The target is the small subunit of an NADH-dependent nitrite reductase from Mycobacteriaceae. The site combines a short helix, several strands and nearby loops, and the binder is a nanobody, numbered sequentially along its chain. All structures and binding outcomes here are computed, not measured.

Target sequence: MTLLNDVKTWTTACRYDFLIPNRGVGVLLPDGAQAALFRLDDGTVHAVGNIDPFSGAAVMSRGIVGDRGGRATVQSPIKKQAFALDDGTCLDDPDHSLPVYETRITPDGEVQLAS

Starting nanobody: QVQLVESGGGLVQAGGSLRLSCAASGFLSNVIAMAWYRQAPGKEREWVAAITIIDGEIRYADSVKGRFTISRDNAKNTVYLQMNSLKPEDTAVYYCNVLKTDPDYFQPRYWGQGTQVTVSA

Predicted complex (target, then binder):
Amino acid sequence: MTLLNDVKTWTTACRYDFLIPNRGVGVLLPDGAQAALFRLDDGTVHAVGNIDPFSGAAVMSRGIVGDRGGRATVQSPIKKQAFALDDGTCLDDPDHSLPVYETRITPDGEVQLAS
Amino acid sequence: QVQLVESGGGLVQAGGSLRLSCAASGFLSNVIAMAWYRQAPGKEREWVAAITIIDGEIRYADSVKGRFTISRDNAKNTVYLQMNSLKPEDTAVYYCNVLKTDPDYFQPRYWGQGTQVTVSA
Repeated sequence: MTLLNDVKTWTTACRYDFLIPNRGVGVLLPDGAQAALFRLDDGTVHAVGNIDPFSGAAVMSRGIVGDRGGRATVQSPIKKQAFALDDGTCLDDPDHSLPVYETRITPDGEVQLAS
Repeated sequence: QVQLVESGGGLVQAGGSLRLSCAASGFLSNVIAMAWYRQAPGKEREWVAAITIIDGEIRYADSVKGRFTISRDNAKNTVYLQMNSLKPEDTAVYYCNVLKTDPDYFQPRYWGQGTQVTVSA
């Protein structure tokens, strides 16, 4: 028997080829959380929380993808803080972070997020 | 396991050309993308070029656009990087990378050992 906290729920967000590299899309998860999903130039996909913790607005999917110190980042379009896409850490203020959602790409071309 | 073997590096004068190869072998189901990265001494590893298997999208870093061309031989799971008009700032160890899925539903990345490219003035 698998405990509930060990079970992943995979939500289909979109087709992989719907994603434009370095442009985010918003994804509403079953529990009501909003994720921001990004496809990067290297083909990887990443998902973080869509709520900018500095403004409280659901805007991270409209953020600017960049690179800082070899880590892929998204910069808030409102407050300009940058968050690492790999672990959600705010590189400008370590007291803040975004939640990170596991992502996968199915063989038939769907992008899915775990929650 | 996936194994990646880069080849084709070497010493070349500025303005010259090299062709890198990356042969992938082992358990190759569910490959999403193949890419080239490079790392110069004392610098962070940086992405150079990628080809996405699912939709065929090809992307390049701005620093190499117009000079480098990525391609692949799907039948042999081999990706190539044609590097033309080489500059001293292209000097680096070049790494091949494969992105795939696995049964644990995450995006594992596999790296080769690298091949040295040195561009002299």

The nanobody's CDR2 lies against the target's Tyr16, Arg39 and Asp41, its framework meets Asp41 and Asp42, and CDR3 runs along Gly43 to Val45 and Thr103. Each trial is compared with the baseline, the best design so far.

The first trial puts arginine in place of Leu99 and tyrosine in place of Arg109, both in CDR3, and is predicted to reduce binding. In the baseline, Leu99 rests on the target's Gly43 and Thr44, while Arg109 forms a salt bridge with Asp42. The variant cannot be placed reliably; burying a charge or losing that bridge could each be responsible.

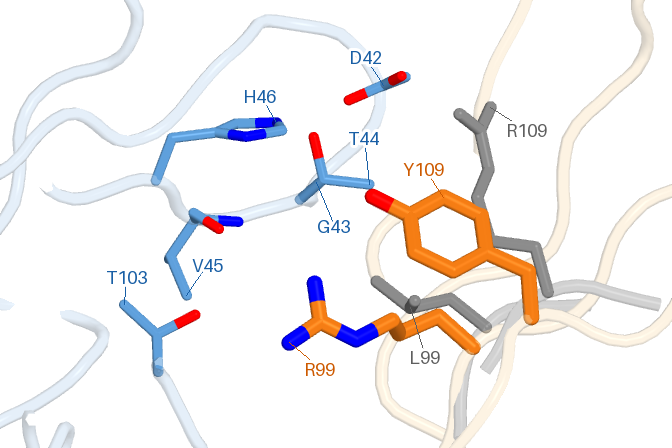
Arginine at 99 and tyrosine at 109 near target Asp42, Gly43 and Thr44, with old side chains gray, new ones orange and target residues blue. Here and below, any dashes link polar atoms that lie close in one sampled model; only those that persist from model to model count as bonds in the text.

With alanine in place of Asn30 and glutamate in place of both Ile32 and Arg109, predicted binding falls sharply. In CDR1, Asn30 only grazes the target's Pro107, but Ile32 packs against its Ile105. No dependable pose emerges, though one acid replaces a hydrophobic contact and the other would probably repel the target's Asp42.

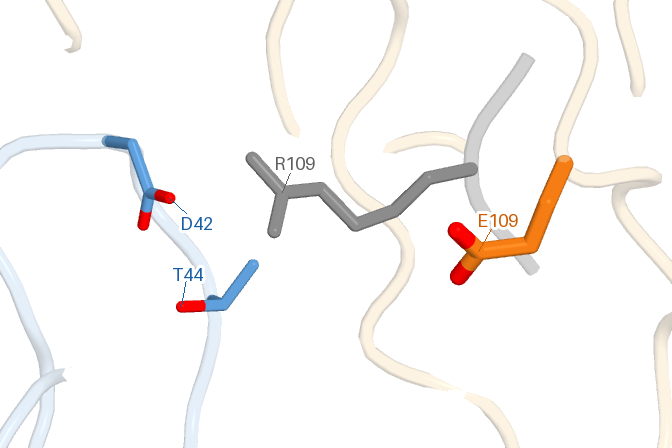
Glutamate at 109 by target Asp42 and Thr44, with the variant overlaid on the earlier pose.

Aspartate in place of Asn30, with tyrosine in place of Glu57 in CDR2, is likely neutral for binding. Asp30 finds no lasting partner. Glu57 only brushed the target's Arg39, and the tyrosine packs on Pro21 instead. The binder's Phe106 gains the target's Glu102 while its Arg59 loses Pro21, so the changes may cancel. The baseline stays.

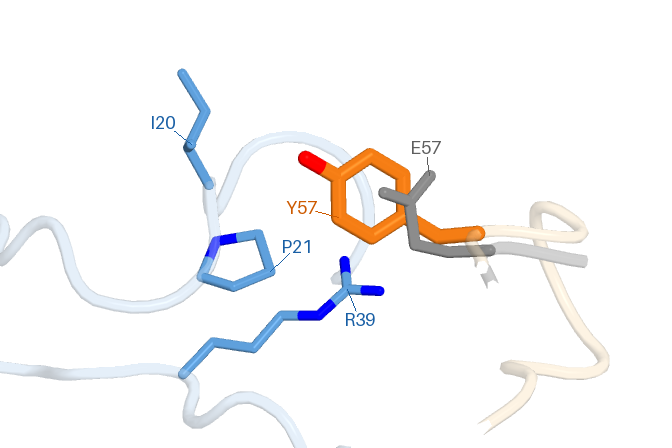
Tyrosine at 57 beside target Ile20, Pro21 and Arg39.

The variant with glycine in place of Arg59 and glutamine in place of Tyr105 is predicted to bind less strongly than the baseline. It gives up CDR2's salt bridge to the target's Asp41 and CDR3's aromatic contact with Trp10. Without a trustworthy pose, the two losses cannot be separated.

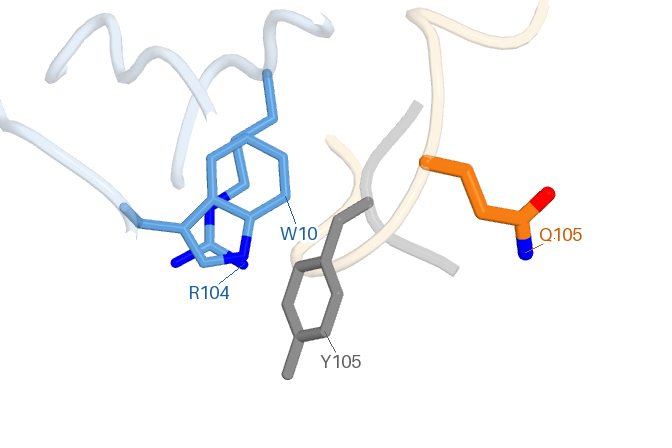
Glutamine at 105 near target Trp10 and Arg104.

Proline in place of Leu99, together with glutamate in place of Tyr105, greatly reduces predicted binding and leaves the pose uncertain. The side chains that covered the target's Gly43, Thr44 and Trp10 are gone, and proline may also distort the base of CDR3.

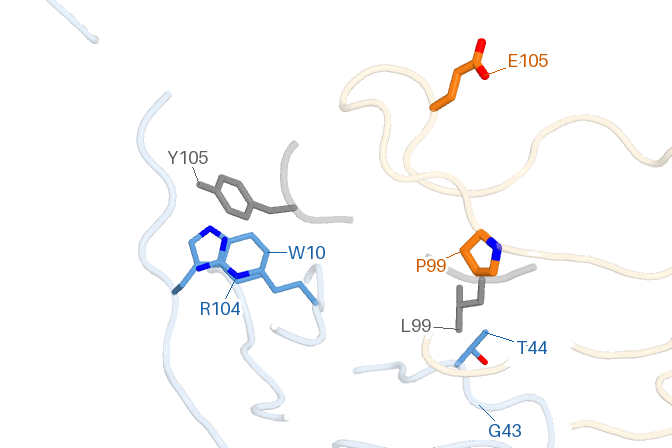
Proline at 99 and glutamate at 105 near target Trp10, Gly43 and Thr44, with the variant overlaid on the earlier pose.

With glutamine in place of Ala33, tyrosine in place of Asp55 and isoleucine in place of Gln107, binding is expected to be much weaker. There is no reliable pose, but each CDR has something to lose. Ala33 sits by the target's Asp42 and Gly43, perhaps with little room, and Asp55 pairs with Arg39. Gln107 hydrogen-bonds to Thr103 and the Val45 backbone, which an isoleucine side chain cannot do.

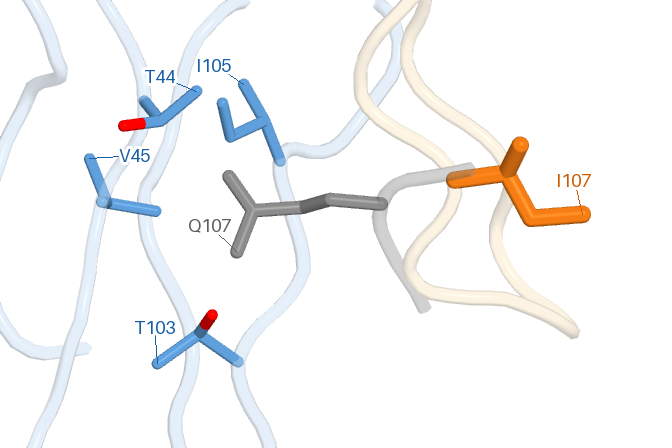
Isoleucine at 107 among target Thr44, Val45, Thr103 and Ile105.

Isoleucine in place of Thr52, in CDR2, is likely beneficial for binding. Both side chains pack on the target's Tyr16, but trading a hydroxyl for more hydrocarbon plausibly suits the ring better. The gain comes even though binder Asp55 loses its packing on Asp17 and binder Tyr105 loosens from Trp10. This becomes the baseline.

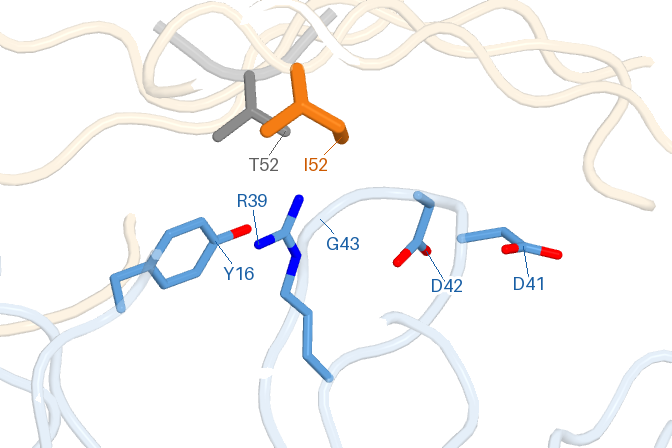
Isoleucine at 52 with target Tyr16, Arg39 and Asp42.

The variant with serine in place of Ala33, leucine in place of Ile54 and tyrosine in place of Phe106 is predicted to bind more strongly. Ser33 stays small but adds a hydrogen bond to the backbone of the target's Asp42. Leu54 keeps CDR2 against Tyr16, and Tyr106 in CDR3 has no settled contact. The binder's Arg109 also gains a hydrogen bond to Thr44. The serine is an attractive explanation, but it is not tested alone. All three substitutions carry forward.

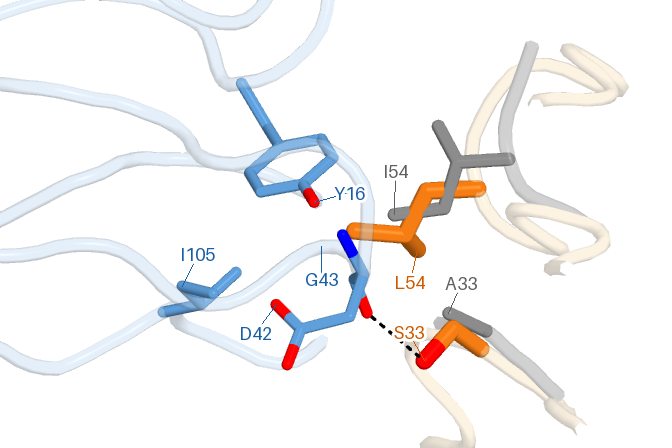
Serine at 33 and leucine at 54 near target Tyr16, Asp42 and Gly43.

In CDR3, glutamate in place of Asp104, glycine in place of Tyr105 and arginine in place of Gln107 together lower predicted binding. Positions 104 and 105 only skim the target before and after, and Arg107 keeps glutamine's hydrogen bonds to Val45 and Thr103. The cost may lie elsewhere: the binder's Ile32 leaves Tyr16, Leu99 leaves Gly43, and Arg109 loses its hydrogen bond to Thr44.

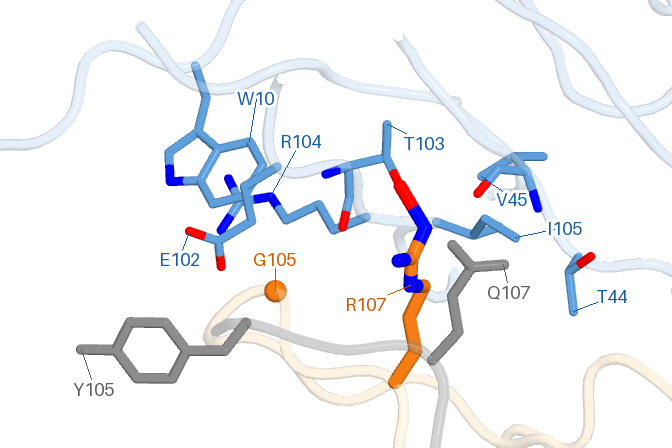
Glycine at 105 and arginine at 107 near target Val45, Thr103 and Arg104.

With serine in place of Asn30 and glutamate in place of Arg59, predicted binding drops steeply. Ser30 loosens a contact with the target's Pro107. Probably more serious, Glu59 sets a negative charge beside Asp41, where arginine made a salt bridge. The bridge that binder Glu57 makes to Arg39 in this baseline goes too.

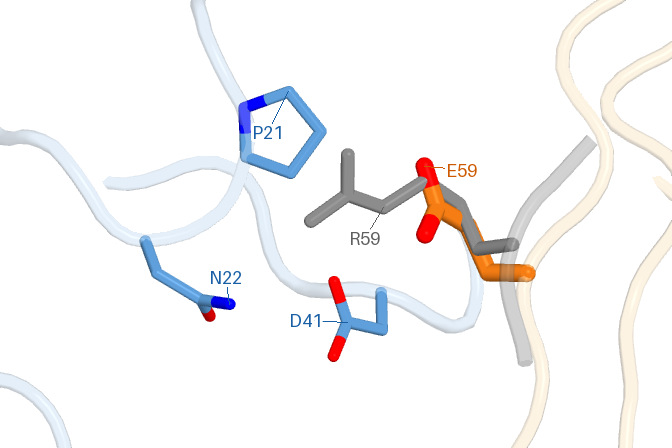
Glutamate at 59 near target Pro21, Asn22 and Asp41.

Asparagine in place of Ala50 is likely very detrimental to binding. This CDR2 alanine makes only light contact with the target's Asp41 and Asp42, yet replacing it leaves no credible pose. Presumably the space is too tight for a larger, polar group.

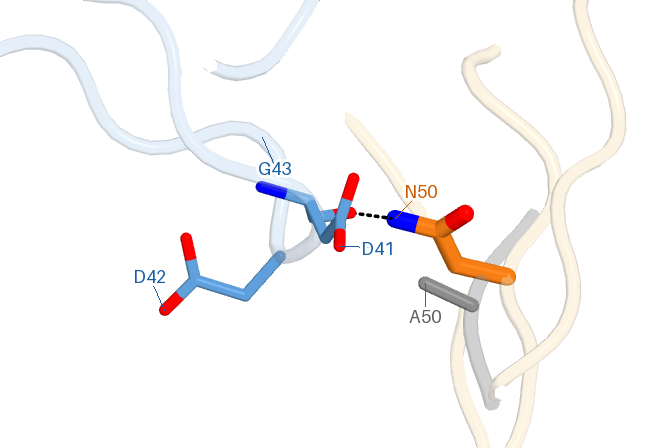
Asparagine at 50 facing target Asp41, Asp42 and Gly43.

The variant with tyrosine in place of Asp55 is predicted to bind more weakly than the baseline. The ring packs on the target's Tyr16 and Asp17, but the salt bridge to Arg39 disappears and binder Leu54 comes off Tyr16. The new packing apparently does not repay those losses.

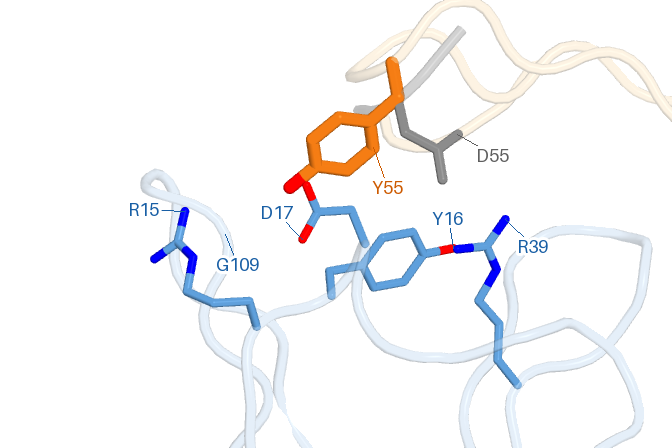
Tyrosine at 55 near target Tyr16, Asp17 and Arg39.

Serine in place of Leu54, with glutamate in place of Tyr105, reduces predicted binding. Ser54 hydrogen-bonds to the target's Asp17, but neither it nor binder Ile52 now packs on Tyr16. Glu105 merely grazes Arg104. Uncovering Tyr16 seems the likelier cost, despite some added packing on Asp42.

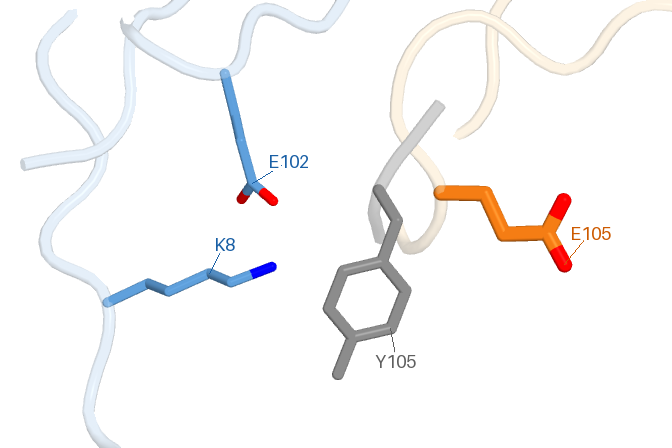
Glutamate at 105 with target Lys8 and Glu102.

With leucine in place of Ile52 and glutamine in place of Arg59, binding is expected to be far weaker, and the pose is unresolved. Leucine branches differently and may fit the target's Tyr16 less well, while neutral glutamine cannot keep the salt bridge to Asp41.

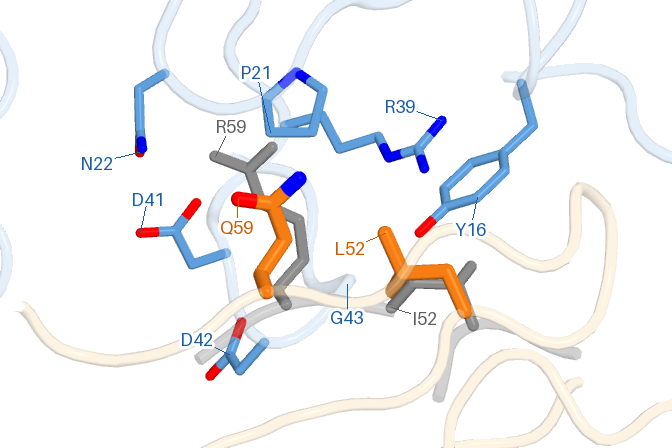
Leucine at 52 and glutamine at 59 near target Tyr16, Pro21 and Asp41.

Glycine in place of Tyr105, with lysine in place of Pro108, is likely highly beneficial for binding. The tyrosine made only glancing contacts, whereas Gly105 forms a backbone-to-backbone hydrogen bond with the target's Ile105. The binder's Tyr106 now packs on Trp10 and hydrogen-bonds to Lys8 and Glu102, though its Thr101 lets go of Ile105. Position 108 has no stable contact before or after, so removing proline may help by letting CDR3 rearrange. Gly105 also appeared in a weaker variant, which suggests that it depends on context. Both substitutions enter the baseline.

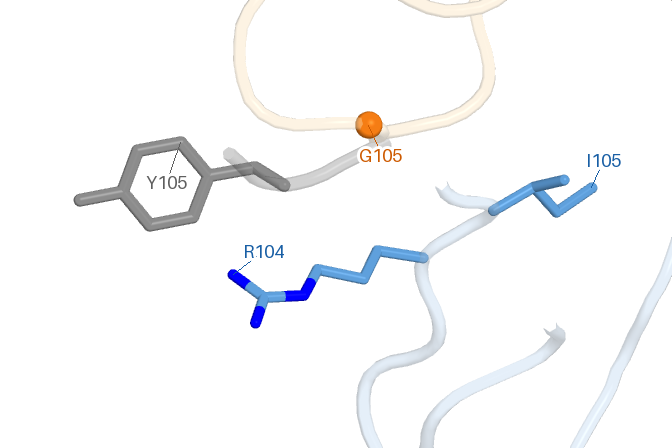
Glycine at 105 beside target Arg104 and Ile105, with the old binder overlaid on the new pose.

The variant with tryptophan in place of Ile32, glutamate in place of Leu54 and histidine in place of Gln107 is predicted to bind much less strongly. No reliable pose is found. Tryptophan may overfill the space among the target's Tyr16, Gly43 and Ile105, glutamate brings charge to Tyr16, and histidine may miss the hydrogen bonds to Val45 and Thr103.

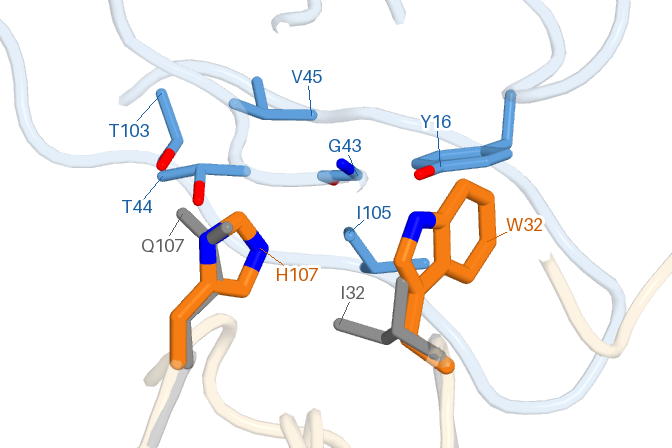
Tryptophan at 32 and histidine at 107 near target Tyr16, Val45, Thr103 and Ile105, with the variant overlaid on the earlier pose.

The best design carries Ser33, Ile52, Leu54, Gly105, Tyr106 and Lys108. It is predicted to bind far better than the starting nanobody, with a confidently modelled interface.

Final nanobody: QVQLVESGGGLVQAGGSLRLSCAASGFLSNVISMAWYRQAPGKEREWVAAIIILDGEIRYADSVKGRFTISRDNAKNTVYLQMNSLKPEDTAVYYCNVLKTDPDGYQKRYWGQGTQVTVSA

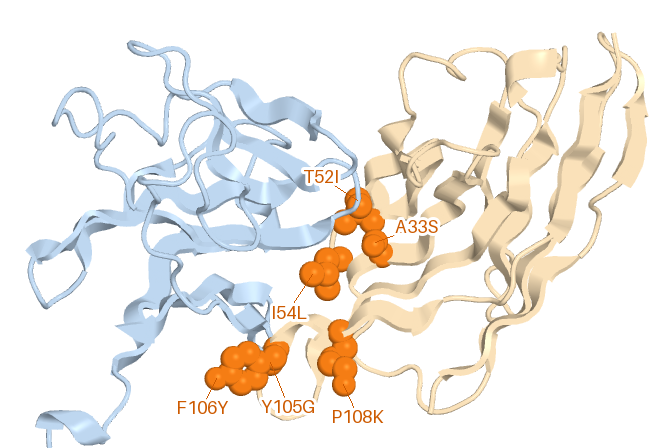
The final complex, with the target pale blue, the binder pale orange and side chains that differ from the start as orange spheres.

For this target, the predictions favor aliphatic side chains at binder positions 32, 52 and 54 around Tyr16, and leucine at 99 over Gly43 and Thr44. They favor matched charges: binder Asp55 and Glu57 for Arg39, Arg59 for Asp41, and Arg109 for Asp42. The framework's Tyr37 and Trp47 also hold that acidic loop, beside which small residues, serine at 33 and alanine at 50, fit best. In CDR3, the preferred arrangement has Gln107 bonding to Val45 and Thr103, with Gly105 and Lys108 together in a loop that brings Tyr106 to Lys8, Trp10 and Glu102.

The clearest things to avoid, by these predictions, are enlarging position 50 and trading the acid at 55 for an aromatic ring. Removing either arginine, or putting polar side chains at 32, 54 or 99, also looks unfavorable, although that evidence comes from combined substitutions.